# Replacements in an antibody Fv modelled against a Rubrivirga cold-shock domain

A phenylalanine on one of the target's strands offers an aromatic face to the binder, with an arginine-bearing loop and a glycine-rich hairpin nearby. The target is a cold-shock domain (CSD) protein from Rubrivirga, possibly one domain of a longer chain, and the binder is a 241-residue antibody Fv. All structures and binding changes described here are predictions of a computational model, not observations.

Target sequence: MIKGTITQFDARRGTGFVRHHRGDHGIPFSLRHAADHDLAHGDAVEFTVRGGKAGVAAHGVRRVRATS

Starting design: VH: QVQLVQSGAEVKKPGSSVKVSCKASGGSLRFSNISWVRQAPGQGLEWMGWILPVNGETNYAQKFQGRVIITADESSNTAYMELNSLKSEDTAVYYCAKQNKLDPSPRSPGSGYVLEIWGQGTMVTVSS VL: DIVLTQTPLSLPVSLGDQASISCRSSQSLVDSDGDNLLHWYLQKPGQSPKLLIYKASNRFSGVPDRFSGSGSGTDFTLKISRVEAEDLGVYFCSQNYEDSPVTFGAGTKLELK

Here is the predicted structure of the unmutated complex.
Amino acid sequence: MIKGTITQFDARRGTGFVRHHRGDHGIPFSLRHAADHDLAHGDAVEFTVRGGKAGVAAHGVRRVRATS
Amino acid sequence: QVQLVQSGAEVKKPGSSVKVSCKASGGSLRFSNISWVRQAPGQGLEWMGWILPVNGETNYAQKFQGRVIITADESSNTAYMELNSLKSEDTAVYYCAKQNKLDPSPRSPGSGYVLEIWGQGTMVTVSS
Amino acid sequence: DIVLTQTPLSLPVSLGDQASISCRSSQSLVDSDGDNLLHWYLQKPGQSPKLLIYKASNRFSGVPDRFSGSGSGTDFTLKISRVEAEDLGVYFCSQNYEDSPVTFGAGTKLELK
């Protein structure tokens, strides 16, 4: 799992971007492939990255939770 | 800004293999598709395949499936393309190109990926 | 594979002329968000390709405003309002539509008469 932050989010479309702090761009994601559905701009998240011919995408996006 | 520097020109015999390197500076290749594109003398551009360095995922054009191997080494920030069973028609300039996301928008997040940064090219000549 | 057909393949011009280059796709390049996934490159002699226009009509950073792109779906056009010497070379259209392999047009050579 890769860690990053939601940097942009369109709640109406359920789409946005996540970014690793050392990455050079935001990676697109959709709530349709996310693990959490209550995501928002600024959330700390973890995800996987998939390749595609049109570009890369983040899958399994979920909020990073503190362990107790 | 990211720059891509490729290994030097090579002269190869038919039936041999070539491995071209593509080293990035000024940024990481980790989260971007890195494509290889070739151009035979006086001809157009032909996409060979891409790699996603973060997980090693590859996709090859059908024409090259079985002959091309694209790899990446995150620690050296370098991608590689190996072409096996060389023939005279493989004589070409081989480019690596890094995909970048332009004009990101959360409303259309899957668009704007383009091959923006290109290496200088590596001439591979296949002759007996 | 998506075939991109460029016309003309050779375009002789005089400096100061307007130039127009066509790219036709074998299928629509409009994605689910309404963006046209068609891009234009210039390759000058002895150089690697350089991005000019992305998503049909957007000029890349540093590209002069005499370059413009237009079109949608299957038919796309690159125009140069007043050709300058540095504009000579080969122009390629390219597509990266969704799950299709990346393809390029055969190129249009812009050259002096």

Binder residues carry H: for the heavy chain or L: for the light chain, and target residues have no prefix. Numbering is sequential along each chain. Each step modifies the working design, the best so far, and is compared with it.

## 1. H:Ser32, H:Asn55 and H:Pro104

The first step is H:p.Ser32Gly + H:p.Asn55Ile + H:p.Pro104Ala. H:Ser32 grazes Asp24 and His25, H:Asn55 hydrogen-bonds to the Val49 backbone, and H:Pro104 rests on Phe17. Here the replacements are predicted to lower binding sharply.

The model cannot place the variant reliably. Isoleucine cannot form the side-chain hydrogen bond, and the other two replacements may loosen their loops, but the effects are inseparable.

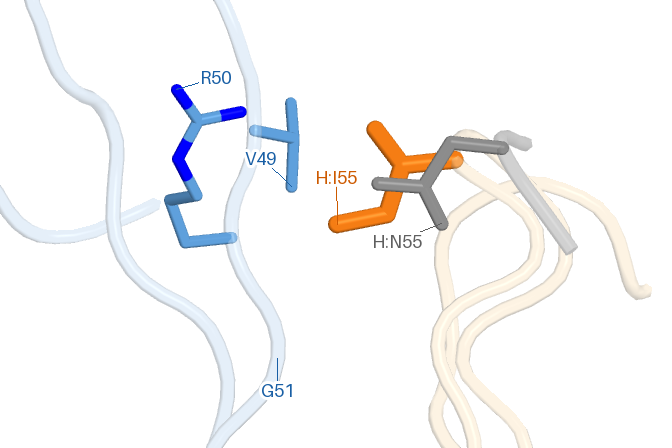
H:p.Asn55Ile, laid onto the earlier pose, is shown near Val49, Arg50 and Gly51, with the old side chain gray, the new one orange and target residues blue. The close-ups each come from a single predicted structure, whose polar contacts are dashed; the discussion ignores those that don't recur across predictions.

## 2. H:Phe31, H:Tyr113 and L:Val102

In H:p.Phe31Leu + H:p.Tyr113Leu + L:p.Val102Leu, H:Phe31 starts against Ile2, His20, Gly23, Ile27 and Val49. H:Tyr113 hydrogen-bonds to His25 and the Val56 backbone and contacts Pro28, Ala54 and Gly55, while L:Val102 has no consistent partner. The predicted interface is far worse than the working design's.

No dependable pose emerges. Leucine probably cannot cover the surfaces that the two aromatic rings span.

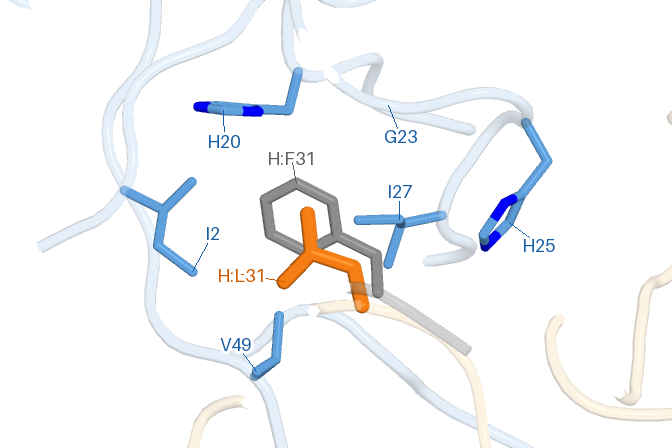
H:p.Phe31Leu is shown with Ile2, His20, Gly23, His25, Ile27 and Val49.

## 3. H:Asn100 and H:Leu115

The pair H:p.Asn100Glu + H:p.Leu115Ile alters CDR-H3, where H:Asn100 brushes Asp24 and H:Leu115 makes no lasting contact. The modelled hold on the target becomes looser.

Neither new residue engages the target, and H:Tyr113 loses His25. An indirect shift of the loop is plausible.

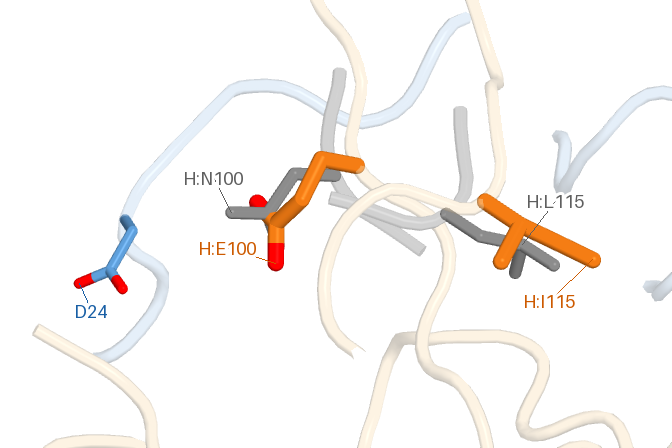
H:p.Asn100Glu + H:p.Leu115Ile is shown with Asp24.

## 4. H:Asn33 and L:Asp99

Before H:p.Asn33Leu + L:p.Asp99Ser, H:Asn33 skims Gly51, Gly52, Gly55 and Val56 of the hairpin, and L:Asp99 just reaches Lys53. Against the working design, the variant is computed to be better, and both replacements are carried forward.

H:Leu33 settles against Gly55 and Val56, and L:Ser99 against Lys53. Leucine plausibly suits this nonpolar spot better than an unpaired amide. The gain comes despite H:Tyr113 losing its hydrogen bonds to His25 and Val56.

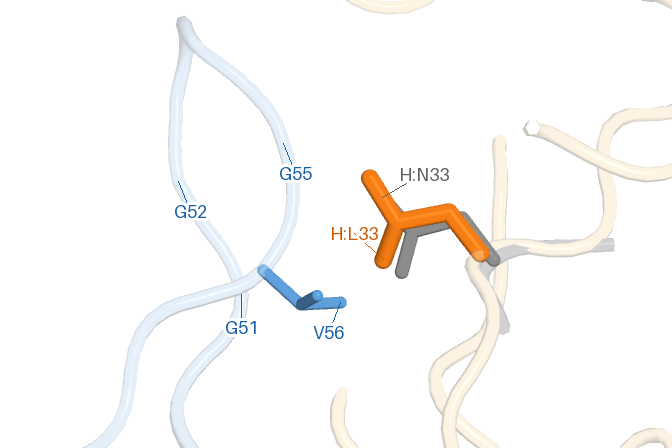
H:p.Asn33Leu is shown with Gly51, Gly52, Gly55 and Val56.

## 5. H:Gln99 and H:Lys101

H:p.Gln99His + H:p.Lys101Asn replaces a glutamine at the edge of Gly55 and Val56 and a lysine lying against Phe17. Per the model, binding moves downward.

H:His99 has no regular partner, and H:Asn101 only grazes Pro28. H:Pro106 trades Gln8 and Phe9 for Arg13, and H:Arg107 loses its backbone hydrogen bond to Arg13. This rearrangement of the CDR-H3 tip may account for the decline.

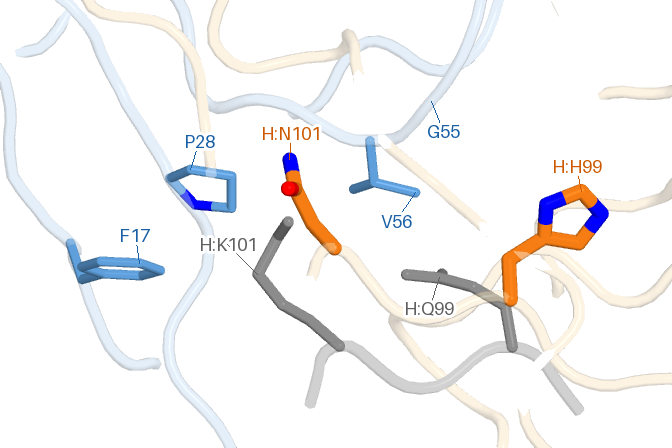
H:p.Gln99His + H:p.Lys101Asn is shown with Phe17, Pro28, Gly55 and Val56.

## 6. H:Glu57, H:Gln99 and H:Pro106

The next step is H:p.Glu57Gln + H:p.Gln99His + H:p.Pro106Val. H:Glu57 hydrogen-bonds to the Gly51 backbone, and H:Gln99 borders Gly55 and Val56. H:Pro106 sits against Gln8, Phe9 and Phe17, with a backbone hydrogen bond to Thr15. The calculation suggests much poorer binding.

H:Gln57 preserves the Gly51 bond, and H:His99 stays clear of the target. H:Val106 shifts onto Thr15, Gly16 and Phe17 without the hydrogen bond, while H:Pro104 and H:Pro109 leave Phe17. Loss of the proline's backbone constraint is a likely cause.

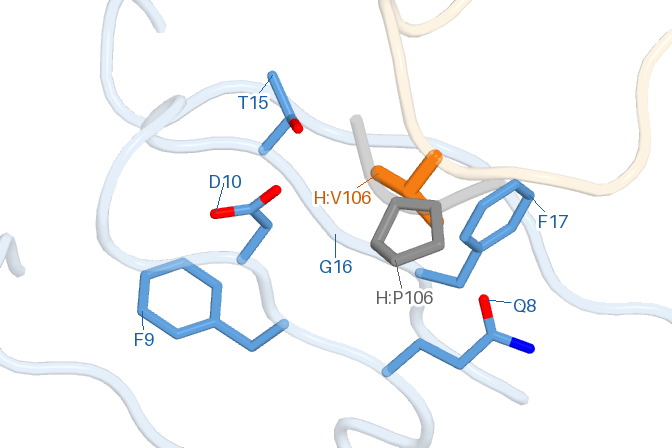
H:p.Pro106Val is shown with Gln8, Phe9, Asp10, Thr15, Gly16 and Phe17.

## 7. H:Ser28 and L:Ser99

H:p.Ser28Phe + L:p.Ser99Asp changes a serine at the fringe of Asp24 and another that lies against Lys53. Here the pair is expected to lower binding.

H:Phe28 only brushes Arg22 and Asp24, so its ring probably stays exposed. The restored L:Asp99 hydrogen-bonds to the Lys53 backbone and H:Tyr113 regains Val56, but H:Pro109 leaves Pro28. Added hydrogen bonds do not ensure a better prediction.

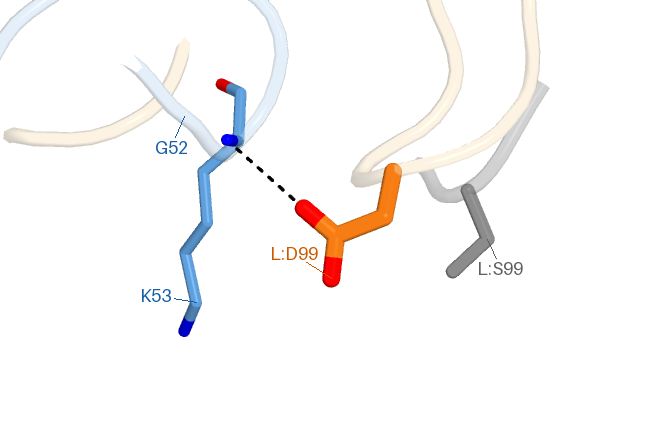
L:p.Ser99Asp is shown with Gly52 and Lys53.

## 8. H:Pro104 and H:Tyr113

In H:p.Pro104Thr + H:p.Tyr113Gly, the outgoing residues contact Phe17 and Gly55, respectively. The modelled interface is worse than that of the working design.

H:Thr104 scarcely reaches Gln8, and H:Gly113 forms a backbone hydrogen bond with Ala54. H:Asp103 moves onto Phe17, and the salt bridge between L:Asp33 and Arg13 disappears. Without the two rings, the loop appears to settle less favorably.

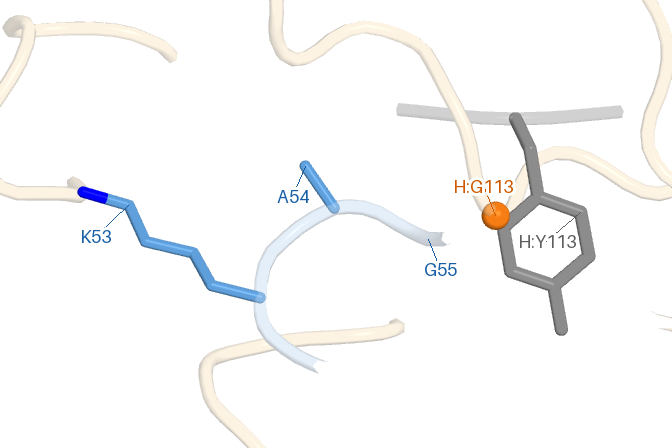
H:p.Tyr113Gly is shown with Lys53, Ala54 and Gly55.

## 9. H:Pro106 and L:Asn96

H:p.Pro106Ser + L:p.Asn96Leu replaces the proline that meets Gln8, Phe9, Thr15 and Phe17, and an asparagine in marginal contact with Lys53. The predicted hold is far looser.

H:Ser106 keeps only a glancing contact with Phe17, and L:Leu96 has no steady partner. H:Arg107 loses its backbone bond to Arg13, and H:Pro109 leaves Phe17. As with valine, the disruption spreads to neighbors, suggesting that proline shapes the tip.

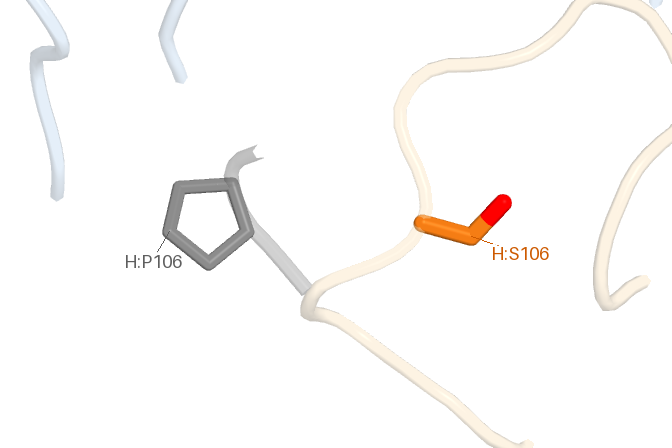
H:p.Pro106Ser is shown with the old binder laid onto the new pose and no target residue close enough to draw.

## 10. H:Glu57 and H:Pro104

H:p.Glu57Tyr + H:p.Pro104Ala removes the side chains that bond to the Gly51 backbone and rest on Phe17. Compared with the working design, the variant is computed to be far worse.

Its placement on the target is uncertain. Tyrosine may be too bulky beside Gly51, and alanine offers Phe17 less surface than proline does.

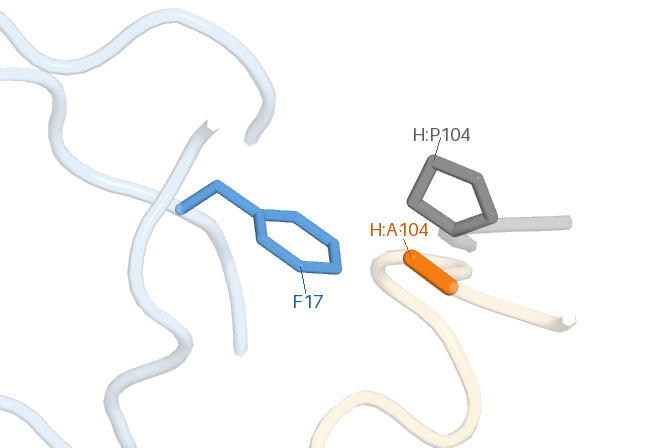
H:p.Pro104Ala is shown with Phe17.

## 11. H:Ser32 and H:Gln99

Before H:p.Ser32Asp + H:p.Gln99His, H:Ser32 lightly touches His25 and Val56, and H:Gln99 lightly touches Gly55 and Val56. Per the model, binding moves upward, and both replacements join the working design.

H:Asp32 lies against His25 and hydrogen-bonds to it, a natural pairing of carboxylate and imidazole. H:Phe31 gives up its backbone bond to His25, while H:Ser28 gains one to Asp24. Since H:His99 again lacks a partner, the aspartate is the likelier contributor, though it is not tested alone.

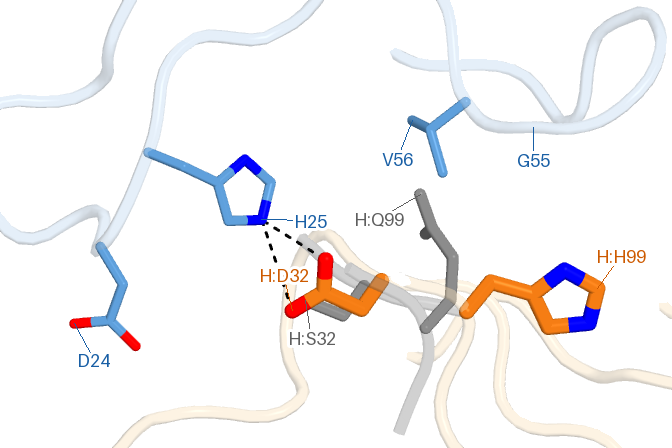
H:p.Ser32Asp + H:p.Gln99His is shown with Asp24, His25, Gly55 and Val56.

## 12. H:Glu57, H:Pro106 and H:Ser108

In H:p.Glu57Gln + H:p.Pro106Val + H:p.Ser108Gln, H:Glu57 starts bonded to Gly51, H:Pro106 engages Gln8, Phe9 and Thr15, and H:Ser108 has no stable contact. The calculation suggests much poorer binding.

H:Gln57 keeps its bond, but neither H:Val106 nor H:Gln108 holds the target, and H:Asp32 loses His25. Removal of the proline is again the main suspect.

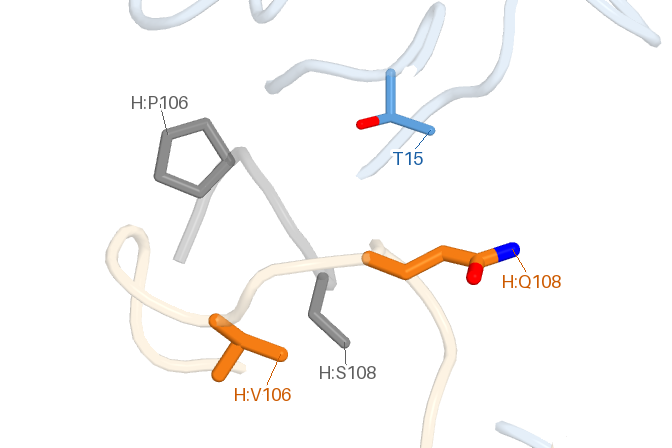
H:p.Pro106Val + H:p.Ser108Gln is shown near Thr15, with the old binder laid onto the new pose.

## 13. H:Leu52 and H:Tyr113

H:p.Leu52Ala + H:p.Tyr113Trp replaces a leucine nestled against Val49, Arg50 and Val56 and a tyrosine spanning Pro28, Ala54 and Gly55. Here predicted binding falls steeply.

H:Ala52 just reaches Val56, and H:Trp113 retains only Ala54. Alanine probably leaves a hydrophobic gap, and the larger indole appears to fit less well than tyrosine.

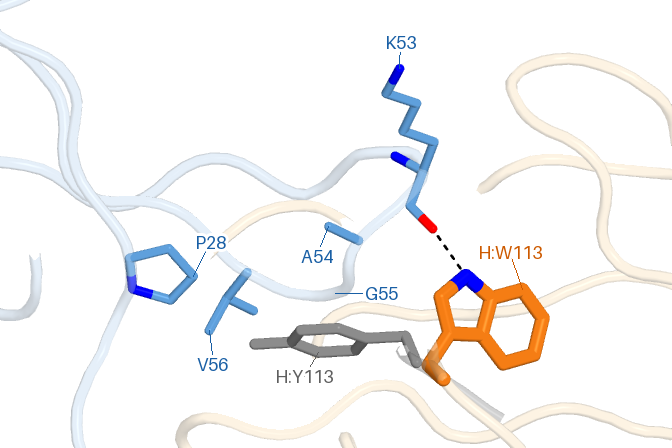
H:p.Tyr113Trp is shown with Pro28, Lys53, Ala54, Gly55 and Val56.

## 14. H:Glu57, H:Asn100 and H:Lys101

This step is H:p.Glu57Gln + H:p.Asn100Glu + H:p.Lys101Asn. H:Glu57 bonds to the Gly51 backbone, H:Asn100 has no persistent contact, and H:Lys101 lies against Phe17. The predicted interface is better than the working design's, so all three are kept.

H:Gln57 retains the bond and adds close contact with Gly51, H:Glu100 stays unpartnered, and H:Asn101 skims Phe17 and Pro28. These contacts do not explain the gain well. Each replacement appears earlier in a poorer variant, so context seems to matter.

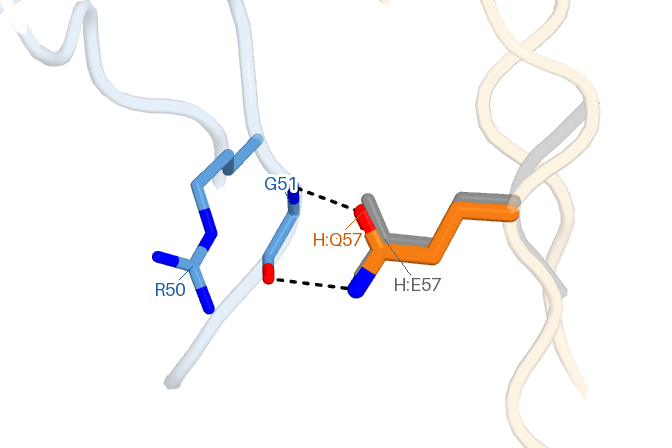
H:p.Glu57Gln is shown with Arg50 and Gly51.

## 15. H:Leu33, H:Leu52 and H:Pro104

In H:p.Leu33Trp + H:p.Leu52Glu + H:p.Pro104Leu, H:Leu33 starts against Gly55 and Val56, H:Leu52 against Val49, Arg50 and Val56, and H:Pro104 against Phe17. The modelled hold becomes far looser.

The model finds no trustworthy arrangement. Tryptophan may crowd the hairpin, glutamate would put a charge against two valines, and leucine lacks proline's rigidity.

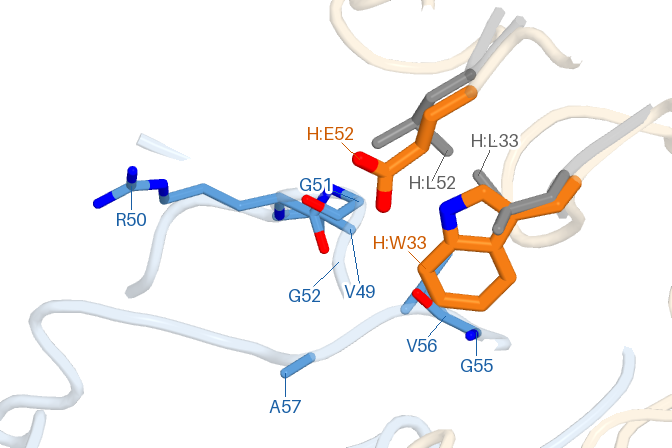
H:p.Leu33Trp + H:p.Leu52Glu, laid onto the earlier pose, is shown with Val49, Arg50, Gly51, Gly52, Gly55, Val56 and Ala57.

## The resulting design and what the predictions favor

The best design comes from step 14 and combines the replacements of steps 4, 11 and 14. It is predicted to bind far better than the start, with a confidently modelled interface.

Final design: VH: QVQLVQSGAEVKKPGSSVKVSCKASGGSLRFDLISWVRQAPGQGLEWMGWILPVNGQTNYAQKFQGRVIITADESSNTAYMELNSLKSEDTAVYYCAKHENLDPSPRSPGSGYVLEIWGQGTMVTVSS VL: DIVLTQTPLSLPVSLGDQASISCRSSQSLVDSDGDNLLHWYLQKPGQSPKLLIYKASNRFSGVPDRFSGSGSGTDFTLKISRVEAEDLGVYFCSQNYESSPVTFGAGTKLELK

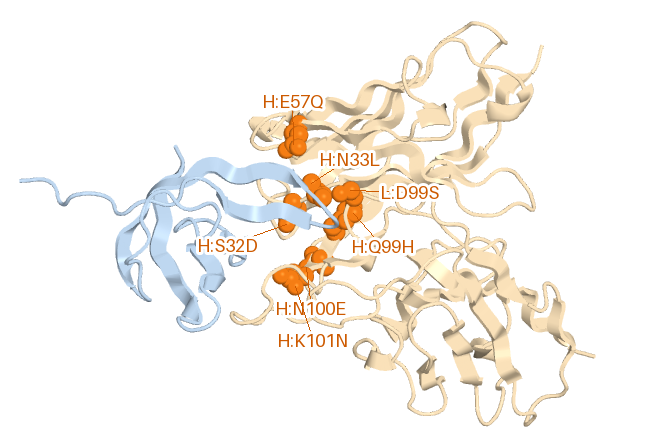
The final complex is shown with the target pale blue, the binder pale orange and side chains that differ from the start as orange spheres.

On the strands bearing Gln8, Phe9, Thr15 and Phe17, the predictions favor a rigid CDR-H3 tip with H:Pro104, H:Pro106 and H:Pro109. Every variant replacing either of the first two fares worse, although always with other changes. Nearby, Arg13 takes a backbone hydrogen bond from H:Arg107 and a salt bridge from L:Asp33.

At the hairpin, the predictions favor medium hydrophobic side chains, H:Leu33 and H:Leu52, against Val56 and its neighbors. The amides of H:Asn55 and H:Gln57 suit the backbone of Val49 and Gly51. Aromatic rings are preferred at H:Phe31, against Ile2, His20, Ile27 and Val49, and at H:Tyr113, across Pro28, Ala54 and Gly55. His25 is well matched by the carboxylate of H:Asp32.

The predictions argue against loosening the proline-rich tip, shrinking or charging H:Leu52, resizing the two aromatic residues, and placing bulky rings against the glycine-rich hairpin.